# Antibody replacements against a Dictyobacter muconolactone isomerase domain

A lysine, with its long stem and positively charged tip, stands in a loop near a proline-rich patch on the target, a muconolactone isomerase domain-containing protein from Dictyobacter. The binder is an antibody Fv, numbered sequentially along each chain. All structures and outcomes here are computed predictions, and none is measured in a lab.

Target sequence: MKWMIDITFKEGSQAELGQLVQQERQHVAEGKAQGLIDGLYISAPDVARPQVWIIVNGDTEEQVRQYLSTFPMFPYMTPTIIKLV

Starting design: VH: DVQLQESGPSLVKPSQTLSLTCSVTGDSVTSNDWSWIRKFPGNRLEYMGYVDDGGSTGYNPSLKSRISITRDTSKNQYYLDLNSVTTEDTATYYCANLLFGYWGQGTLVTVSA VL: DIVLTQSPATLSVTPGNSVSLSCRASQSIMIHLHWYQQKSHESPRLLIKAASIRASGIPSRFSGSGSGTDFTLSINSVETEDFGMYFCQQALDKLATFGGGTKLEIK

Computed backbone of the complex, before any changes:
Amino acid sequence: MKWMIDITFKEGSQAELGQLVQQERQHVAEGKAQGLIDGLYISAPDVARPQVWIIVNGDTEEQVRQYLSTFPMFPYMTPTIIKLV
Amino acid sequence: DVQLQESGPSLVKPSQTLSLTCSVTGDSVTSNDWSWIRKFPGNRLEYMGYVDDGGSTGYNPSLKSRISITRDTSKNQYYLDLNSVTTEDTATYYCANLLFGYWGQGTLVTVSA
Amino acid sequence: DIVLTQSPATLSVTPGNSVSLSCRASQSIMIHLHWYQQKSHESPRLLIKAASIRASGIPSRFSGSGSGTDFTLSINSVETEDFGMYFCQQALDKLATFGGGTKLEIK
């Protein structure tokens, strides 16, 4: 079952996100290799507010929230989880 | 410039409910996660609970039966209610955003007959 | 439940010397550790966020390092205003936890 995760970031987190970028990239690469992440899309660098969209595989919203909680940037995220068909 | 300020009683009798208000300025109470923390006389900090940007709450398991955290978005405030207090609840109470290190000045609450 | 263990409990230092404070987590928290200073009758002051990022306005003599379970706060050339309590706080879980603190005192 597939889920769309629409992520915005908390105001004032830019320095923290910058320090986490390499660890976040590694985490995403591992998730793709394990078949947990189908796709990831990032807003263009010139937009006013950074945003990320992730498509993940999971059986329940609870599993998907738990997986999302493992991301290095998770404390700074405001996620919206939408079930896909 | 985010500022937090606690308000409420400084003296509460045992078995009563301790009720505190945190007034937030410089940010919206719906834009972040907001917490209550207390410091006991021996300098031990205890995390009490939060209300997140979506209005969901989480509580320290040791307090779960007695604690309630709520917010009022129109007043830009959030609240602590701690039921059935005892003298062991005597502490300095802080409202805070822990992610970015914003703390109120703290308010000492004494629980005494 | 994530337990943070700070050591030492008390650290006596002569101003001008350097010190290191330890915080160990009971499980990996990646980089999600904050360091706070608290002086008597004051609110906690954020020193270091995300293990190693100095908060705004914090002097460069404060630095943080570590990841996973072992974290260090270093203070180079301790000044008299640096004496007080130091706490670590895990920021992985929204239900935060604090270490027991290290008291930094004049030798």

In the starting model, the lysine, target K10, forms a salt bridge with heavy D33, while target E16 forms one with light K49. Heavy L99, heavy F100 and light H32 lie along the stretch from target P72 to Y76. Residues marked heavy or light belong to the antibody. Each design is made from the running best and compared with it.

## Heavy F100Y

What does adding a hydroxyl through heavy F100Y do? Predicted binding is greatly reduced. The original phenylalanine, in CDR-H3, rests against target K10, G12, S13 and Y76, whereas the variant cannot be placed reliably. A snug site may leave no room or hydrogen-bond partner for the hydroxyl.

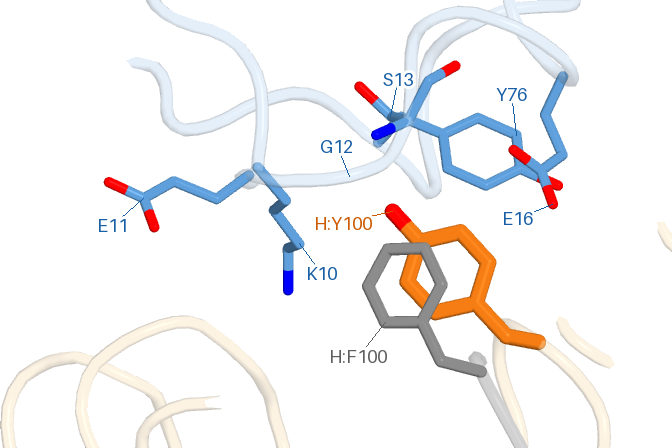
Heavy F100Y near target K10, G12, S13 and Y76, with the old side chain gray, the new one orange and target residues blue. The close-ups each come from a single predicted structure, whose polar contacts are dashed; the description keeps to bonds found in a majority of the models.

## Light A91Q

How does light A91Q, in CDR-L3, fare? It is predicted to bind worse. Alanine only grazes target P75, and with glutamine the model settles on no dependable arrangement. A polar amide may be a poor neighbor for the nonpolar proline ring.

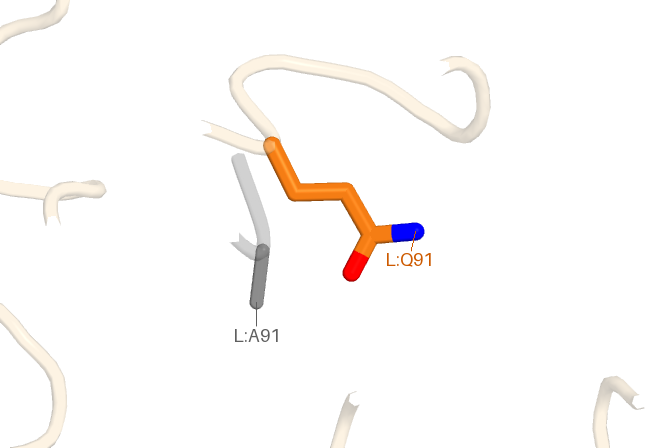
Light A91Q, with no target residue near enough to be drawn.

## Heavy D53S / heavy L99V / light I53P

What happens when heavy D53S, heavy L99V and light I53P come together? Predicted binding is essentially unchanged, and the starting design remains the running best.

In CDR-H2, heavy S53 only brushes target T78, to which aspartate hydrogen-bonds. In CDR-H3, heavy V99 lies against target K10 and Y76, where leucine meets P75 and Y76. In CDR-L2, light P53 keeps isoleucine's contact with target Q19 but loses A15 and E16. The even result could conceal opposing effects.

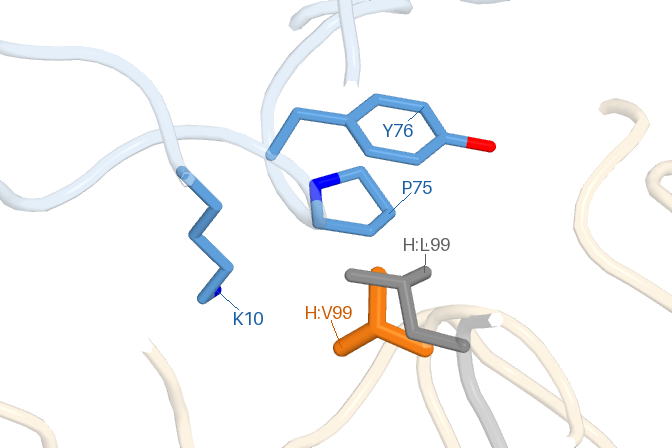
Heavy L99V with target K10, P75 and Y76.

## Heavy D33S

What follows from heavy D33S in CDR-H1? A large reduction in affinity is expected. Aspartate pairs with target K10, and the serine variant yields no trustworthy complex. Short and neutral, serine cannot form a salt bridge, which suggests that this charge pair helps anchor the antibody.

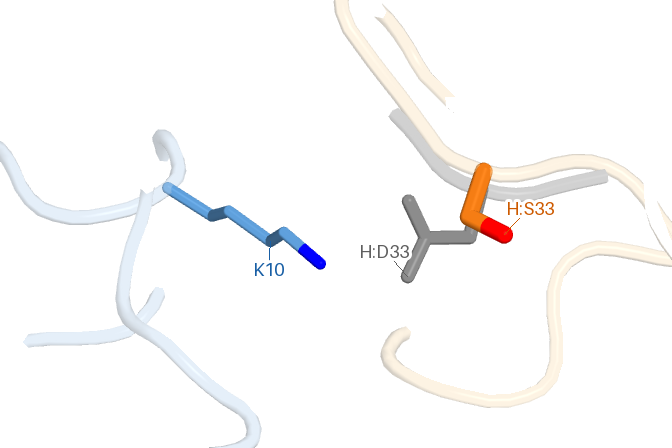
Heavy D33S laid onto the earlier design's pose, beside target K10.

## Heavy D53S

How does heavy D53S behave alone? The calculation strongly disfavors it. Aspartate hydrogen-bonds to target T78, and with serine the antibody's position becomes uncertain. The carboxylate's reach or charge probably matters here. Since the same replacement is tolerated alongside heavy L99V and light I53P, one or both seem to compensate, though the contacts do not show how.

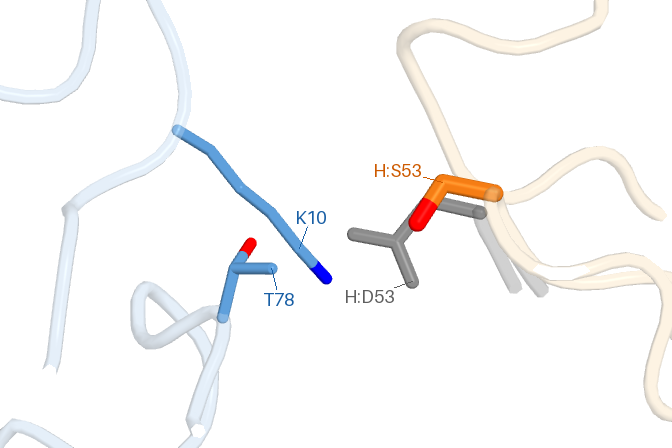
Heavy D53S laid onto the earlier design's pose, with target K10 and T78.

## Light K49E

What does the charge reversal light K49E bring? This design is predicted to bind far worse. The framework lysine lies along target E16 and forms a salt bridge with it, while the variant has no reliable docking. Glutamate would set acid against acid, likely turning attraction into repulsion.

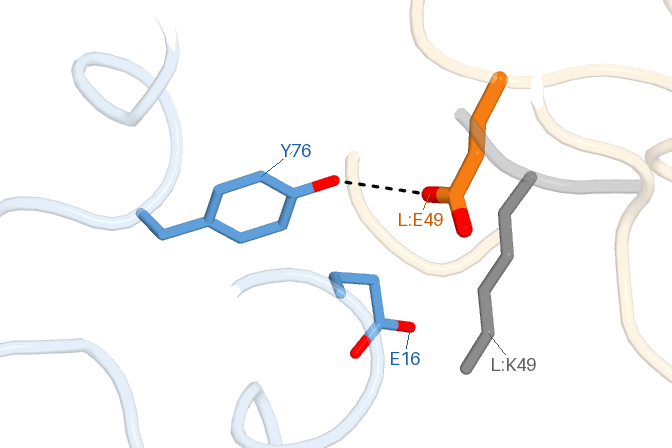
Light K49E with target E16 and Y76.

## Light I31V

What comes of trimming a methyl group with light I31V? Predicted binding is improved, and this design becomes the running best. In CDR-L1, isoleucine presses on target L20, whereas valine only skims Q19, L20 and Q23.

Elsewhere, heavy L99 gains contact with target K10 and heavy F100 with E16, while light I53 loses E16. The smaller side chain may let the antibody settle differently, bringing a benefit away from the replacement itself.

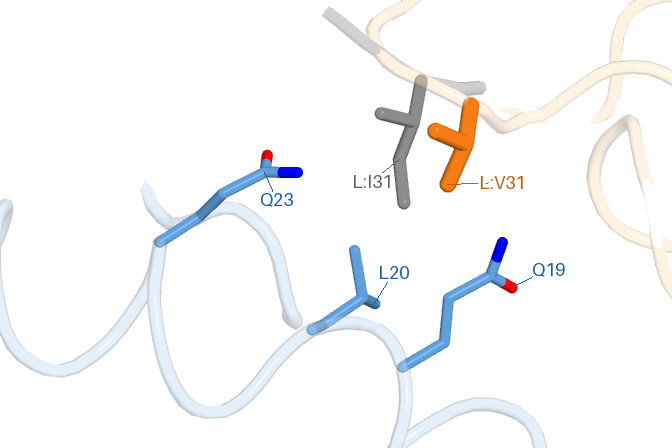
Light I31V with target Q19, L20 and Q23.

## Light L92Y

How does the calculation rate light L92Y in CDR-L3? It is heavily disfavored. Leucine makes only glancing contact with target P75, and the tyrosine variant gives no credible placement. A broad, rigid ring may fit poorly here, although the contacts leave the cause open.

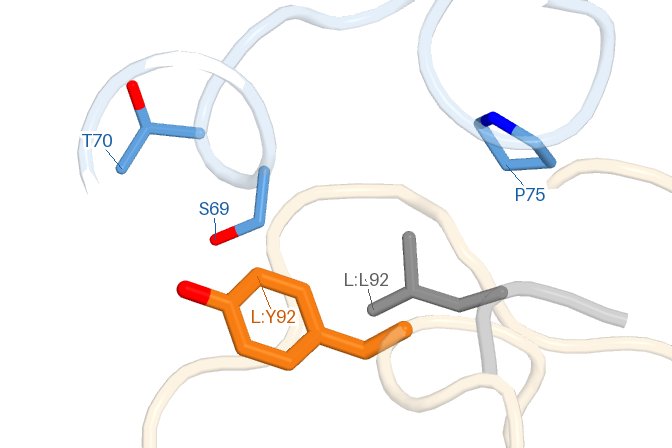
Light L92Y with target S69, T70 and P75.

## Heavy L99F / heavy F100P / light A50F

What is the joint effect of heavy L99F, heavy F100P and light A50F? Predicted binding is sharply reduced. In the running best, heavy L99 meets target K10, P75 and Y76, and heavy F100 meets G12, S13, E16 and Y76. Light A50, in CDR-L2, makes a backbone hydrogen bond to target Q19.

The variant cannot be positioned with confidence. Proline removes an aromatic ring and restricts the loop, while the new phenylalanines add bulk, but no single replacement can be blamed.

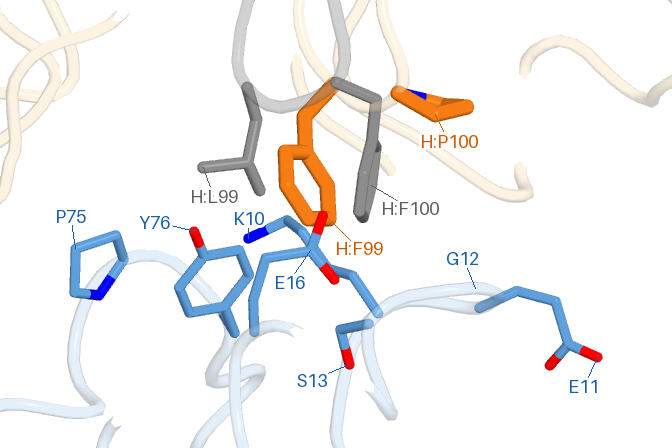
Heavy L99F and heavy F100P laid onto the earlier design's pose, near target K10, S13, E16, P75 and Y76.

## Light M30H / light V31I / light D93S

Where do light M30H, light V31I and light D93S lead? They are expected to enhance affinity greatly, and all are carried into the new running best, undoing light I31V.

CDR-L1 shifts along the target. Light H30 rests on target T70, where methionine meets P72, and the restored light I31 takes over P72 instead of lying near L20. Light position 93, in CDR-L3, has no lasting target contact as either aspartate or serine.

Light H32 trades its hydrogen bond to the backbone of target P72 for bonds to the backbone of S69 and F71. Heavy S31 gains contact with target E11, and heavy D53 loses its bond to T78. The new seating may explain the gain, but the credit belongs to the combination.

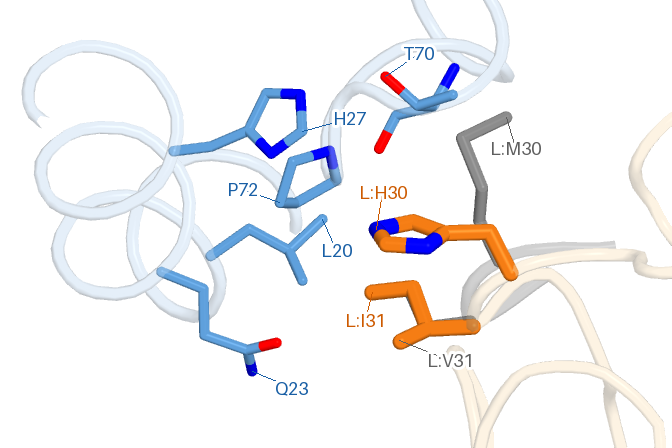
Light M30H and light V31I, with the old binder laid onto the new pose, near target L20, T70 and P72.

## Light H32Y

What does exchanging rings through light H32Y do? The design is predicted to bind much worse. This CDR-L1 histidine hydrogen-bonds to the backbone of target S69 and F71 and nestles against P72 and P75. With tyrosine, no dependable complex emerges. The longer side chain probably cannot reproduce the bonding geometry of histidine's compact ring.

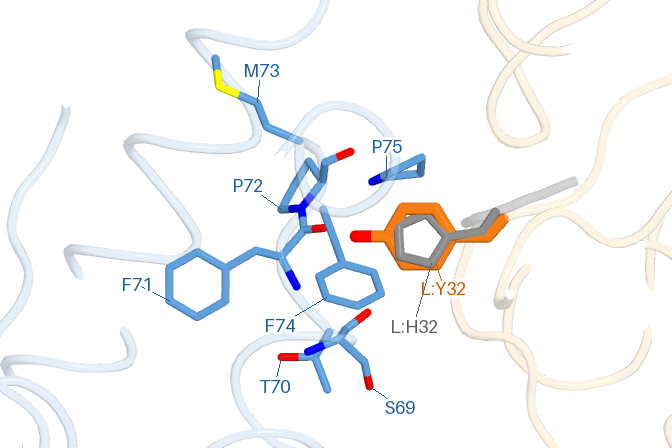
Light H32Y laid onto the earlier design's pose, with target S69, F71, P72 and P75.

## Heavy L99P

How does heavy L99P affect the design? It is expected to reduce affinity substantially. Proline keeps leucine's contacts with target P75 and Y76 and adds a backbone hydrogen bond to Y76, but no longer reaches K10.

Heavy F100 picks up target K10, heavy D53 regains its bond to T78, and light K94 moves away from the like charge of K10. However, light K49 stops lying against target E16, and light L92 loses F74. Proline may reshape CDR-H3 at a cost that the new hydrogen bonds do not repay.

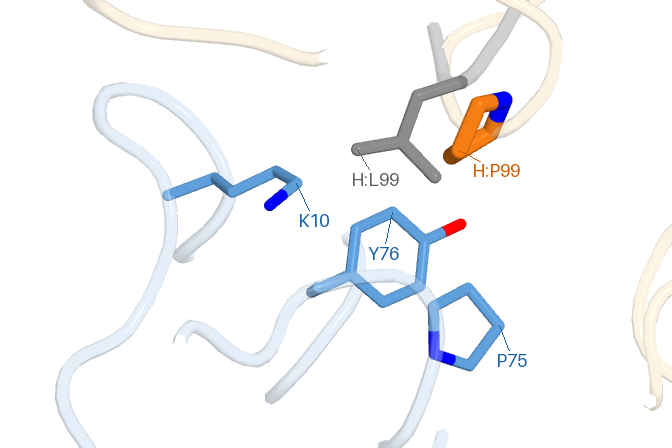
Heavy L99P with target K10, P75 and Y76.

## Light A91M

What results from light A91M? Predicted binding is improved, so methionine joins the running best. It sits firmly against target P75, which alanine scarcely reaches, and contact with target F74 passes from light L92 to light H32.

A flexible, nonpolar side chain seems to fill spare room beside the proline. Glutamine, similar in length, is disfavored in the starting design, suggesting that polarity matters, though the two are tried in different backgrounds.

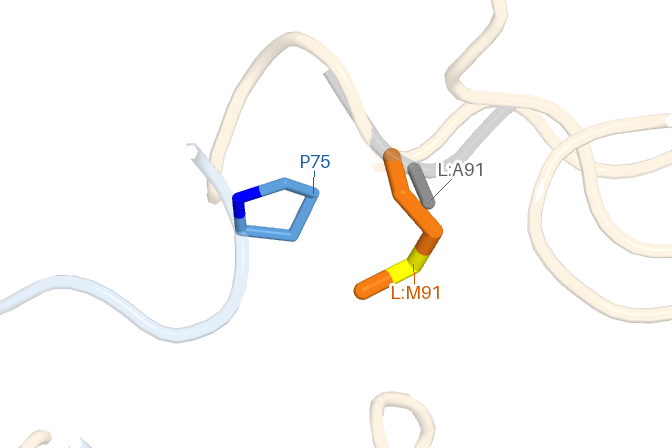
Light A91M with target P75.

## Light L92F

What about light L92F, a ring without tyrosine's hydroxyl? Predicted binding is greatly reduced. Leucine lightly touches target S69 and F74, while phenylalanine leans on S69, and heavy S31 gains a hydrogen bond to target E11. These contacts do not explain the drop. With both tyrosine and phenylalanine disfavored, aromatic bulk is a plausible cause.

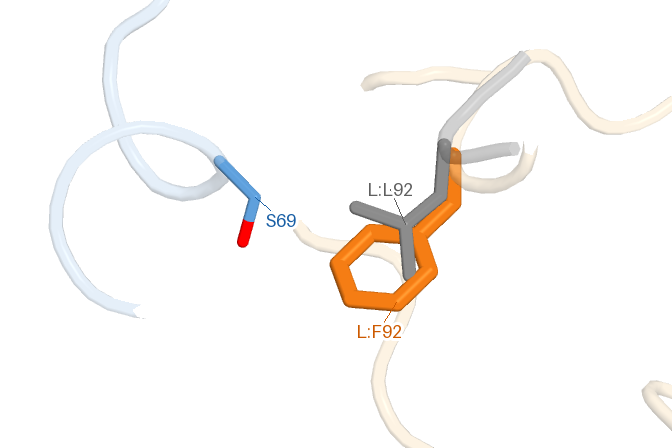
Light L92F with target S69.

## Heavy G54R / light H30G / light K94R

How do heavy G54R, light H30G and light K94R fare together? The calculation strongly disfavors them. In CDR-H2, heavy R54 reaches target T78, where glycine has no stable contact. Light G30 gives up histidine's contact with target T70, and light R94, in CDR-L3, keeps a positive charge near target K10.

Light H32 also loses target F74, and light M91 loses P75. A looser light-chain fit may outweigh the new contact, but the individual effects cannot be separated.

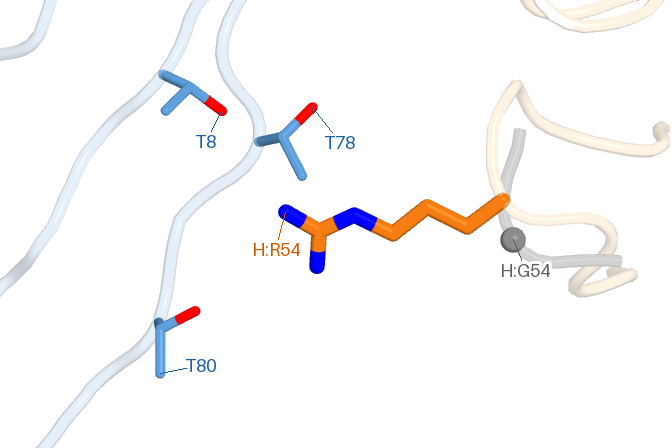
Heavy G54R with target T8, T78 and T80.

## Light H30E

What is the effect of light H30E? This design is predicted to bind worse. Histidine and glutamate both rest on target T70, so the contacts offer little explanation. A largely neutral ring may suit this spot better than a carboxylate, which is costly to shield from water.

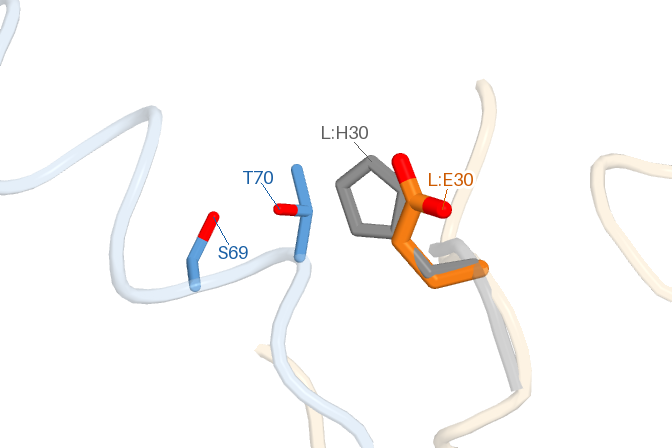
Light H30E with target S69 and T70.

## The overall best design

The best design comes from the light A91M step and is predicted to bind far better than the start. It differs from the start by light M30H / light A91M / light D93S, and its interface is modelled with confidence.

Final design: VH: DVQLQESGPSLVKPSQTLSLTCSVTGDSVTSNDWSWIRKFPGNRLEYMGYVDDGGSTGYNPSLKSRISITRDTSKNQYYLDLNSVTTEDTATYYCANLLFGYWGQGTLVTVSA VL: DIVLTQSPATLSVTPGNSVSLSCRASQSIHIHLHWYQQKSHESPRLLIKAASIRASGIPSRFSGSGSGTDFTLSINSVETEDFGMYFCQQMLSKLATFGGGTKLEIK

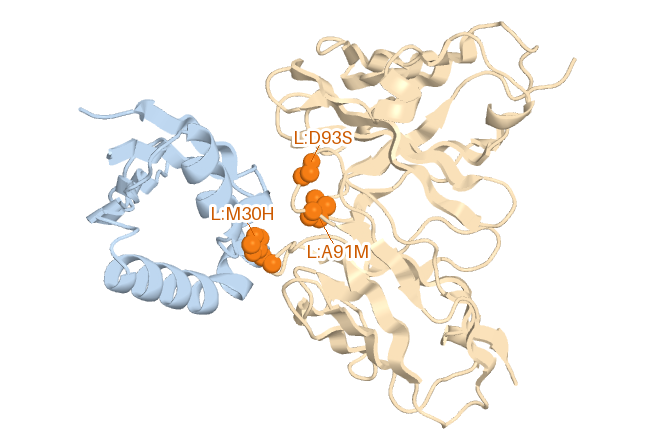
The whole final complex, with the target pale blue, the binder pale orange and side chains that differ from the start as orange spheres.

## What this target wants from a binder

The predictions favor complementary charges at target K10 and E16. Acidic heavy D33 and D53 both form salt bridges with K10 in the final model, while basic light K49 pairs with E16 and hydrogen-bonds to Q19.

Around target P75 and Y76, they favor nonpolar side chains: leucine at heavy 99, phenylalanine at heavy 100 and methionine at light 91. Histidine suits light 32, where it bonds to the backbone of target S69 and lies against P72, F74 and P75. Light H30 and I31 cover target T70 and P72, though their benefit appears in combination with light S93.

The calculation argues against replacing either aspartate alone with serine, placing an acid at light 49 or 30, or putting glutamine at light 91. It also disfavors tyrosine at heavy 100 or light 32, proline at heavy 99, and tyrosine or phenylalanine at light 92. A new contact does not by itself improve predicted binding, so each replacement is best judged by the fit of the whole interface.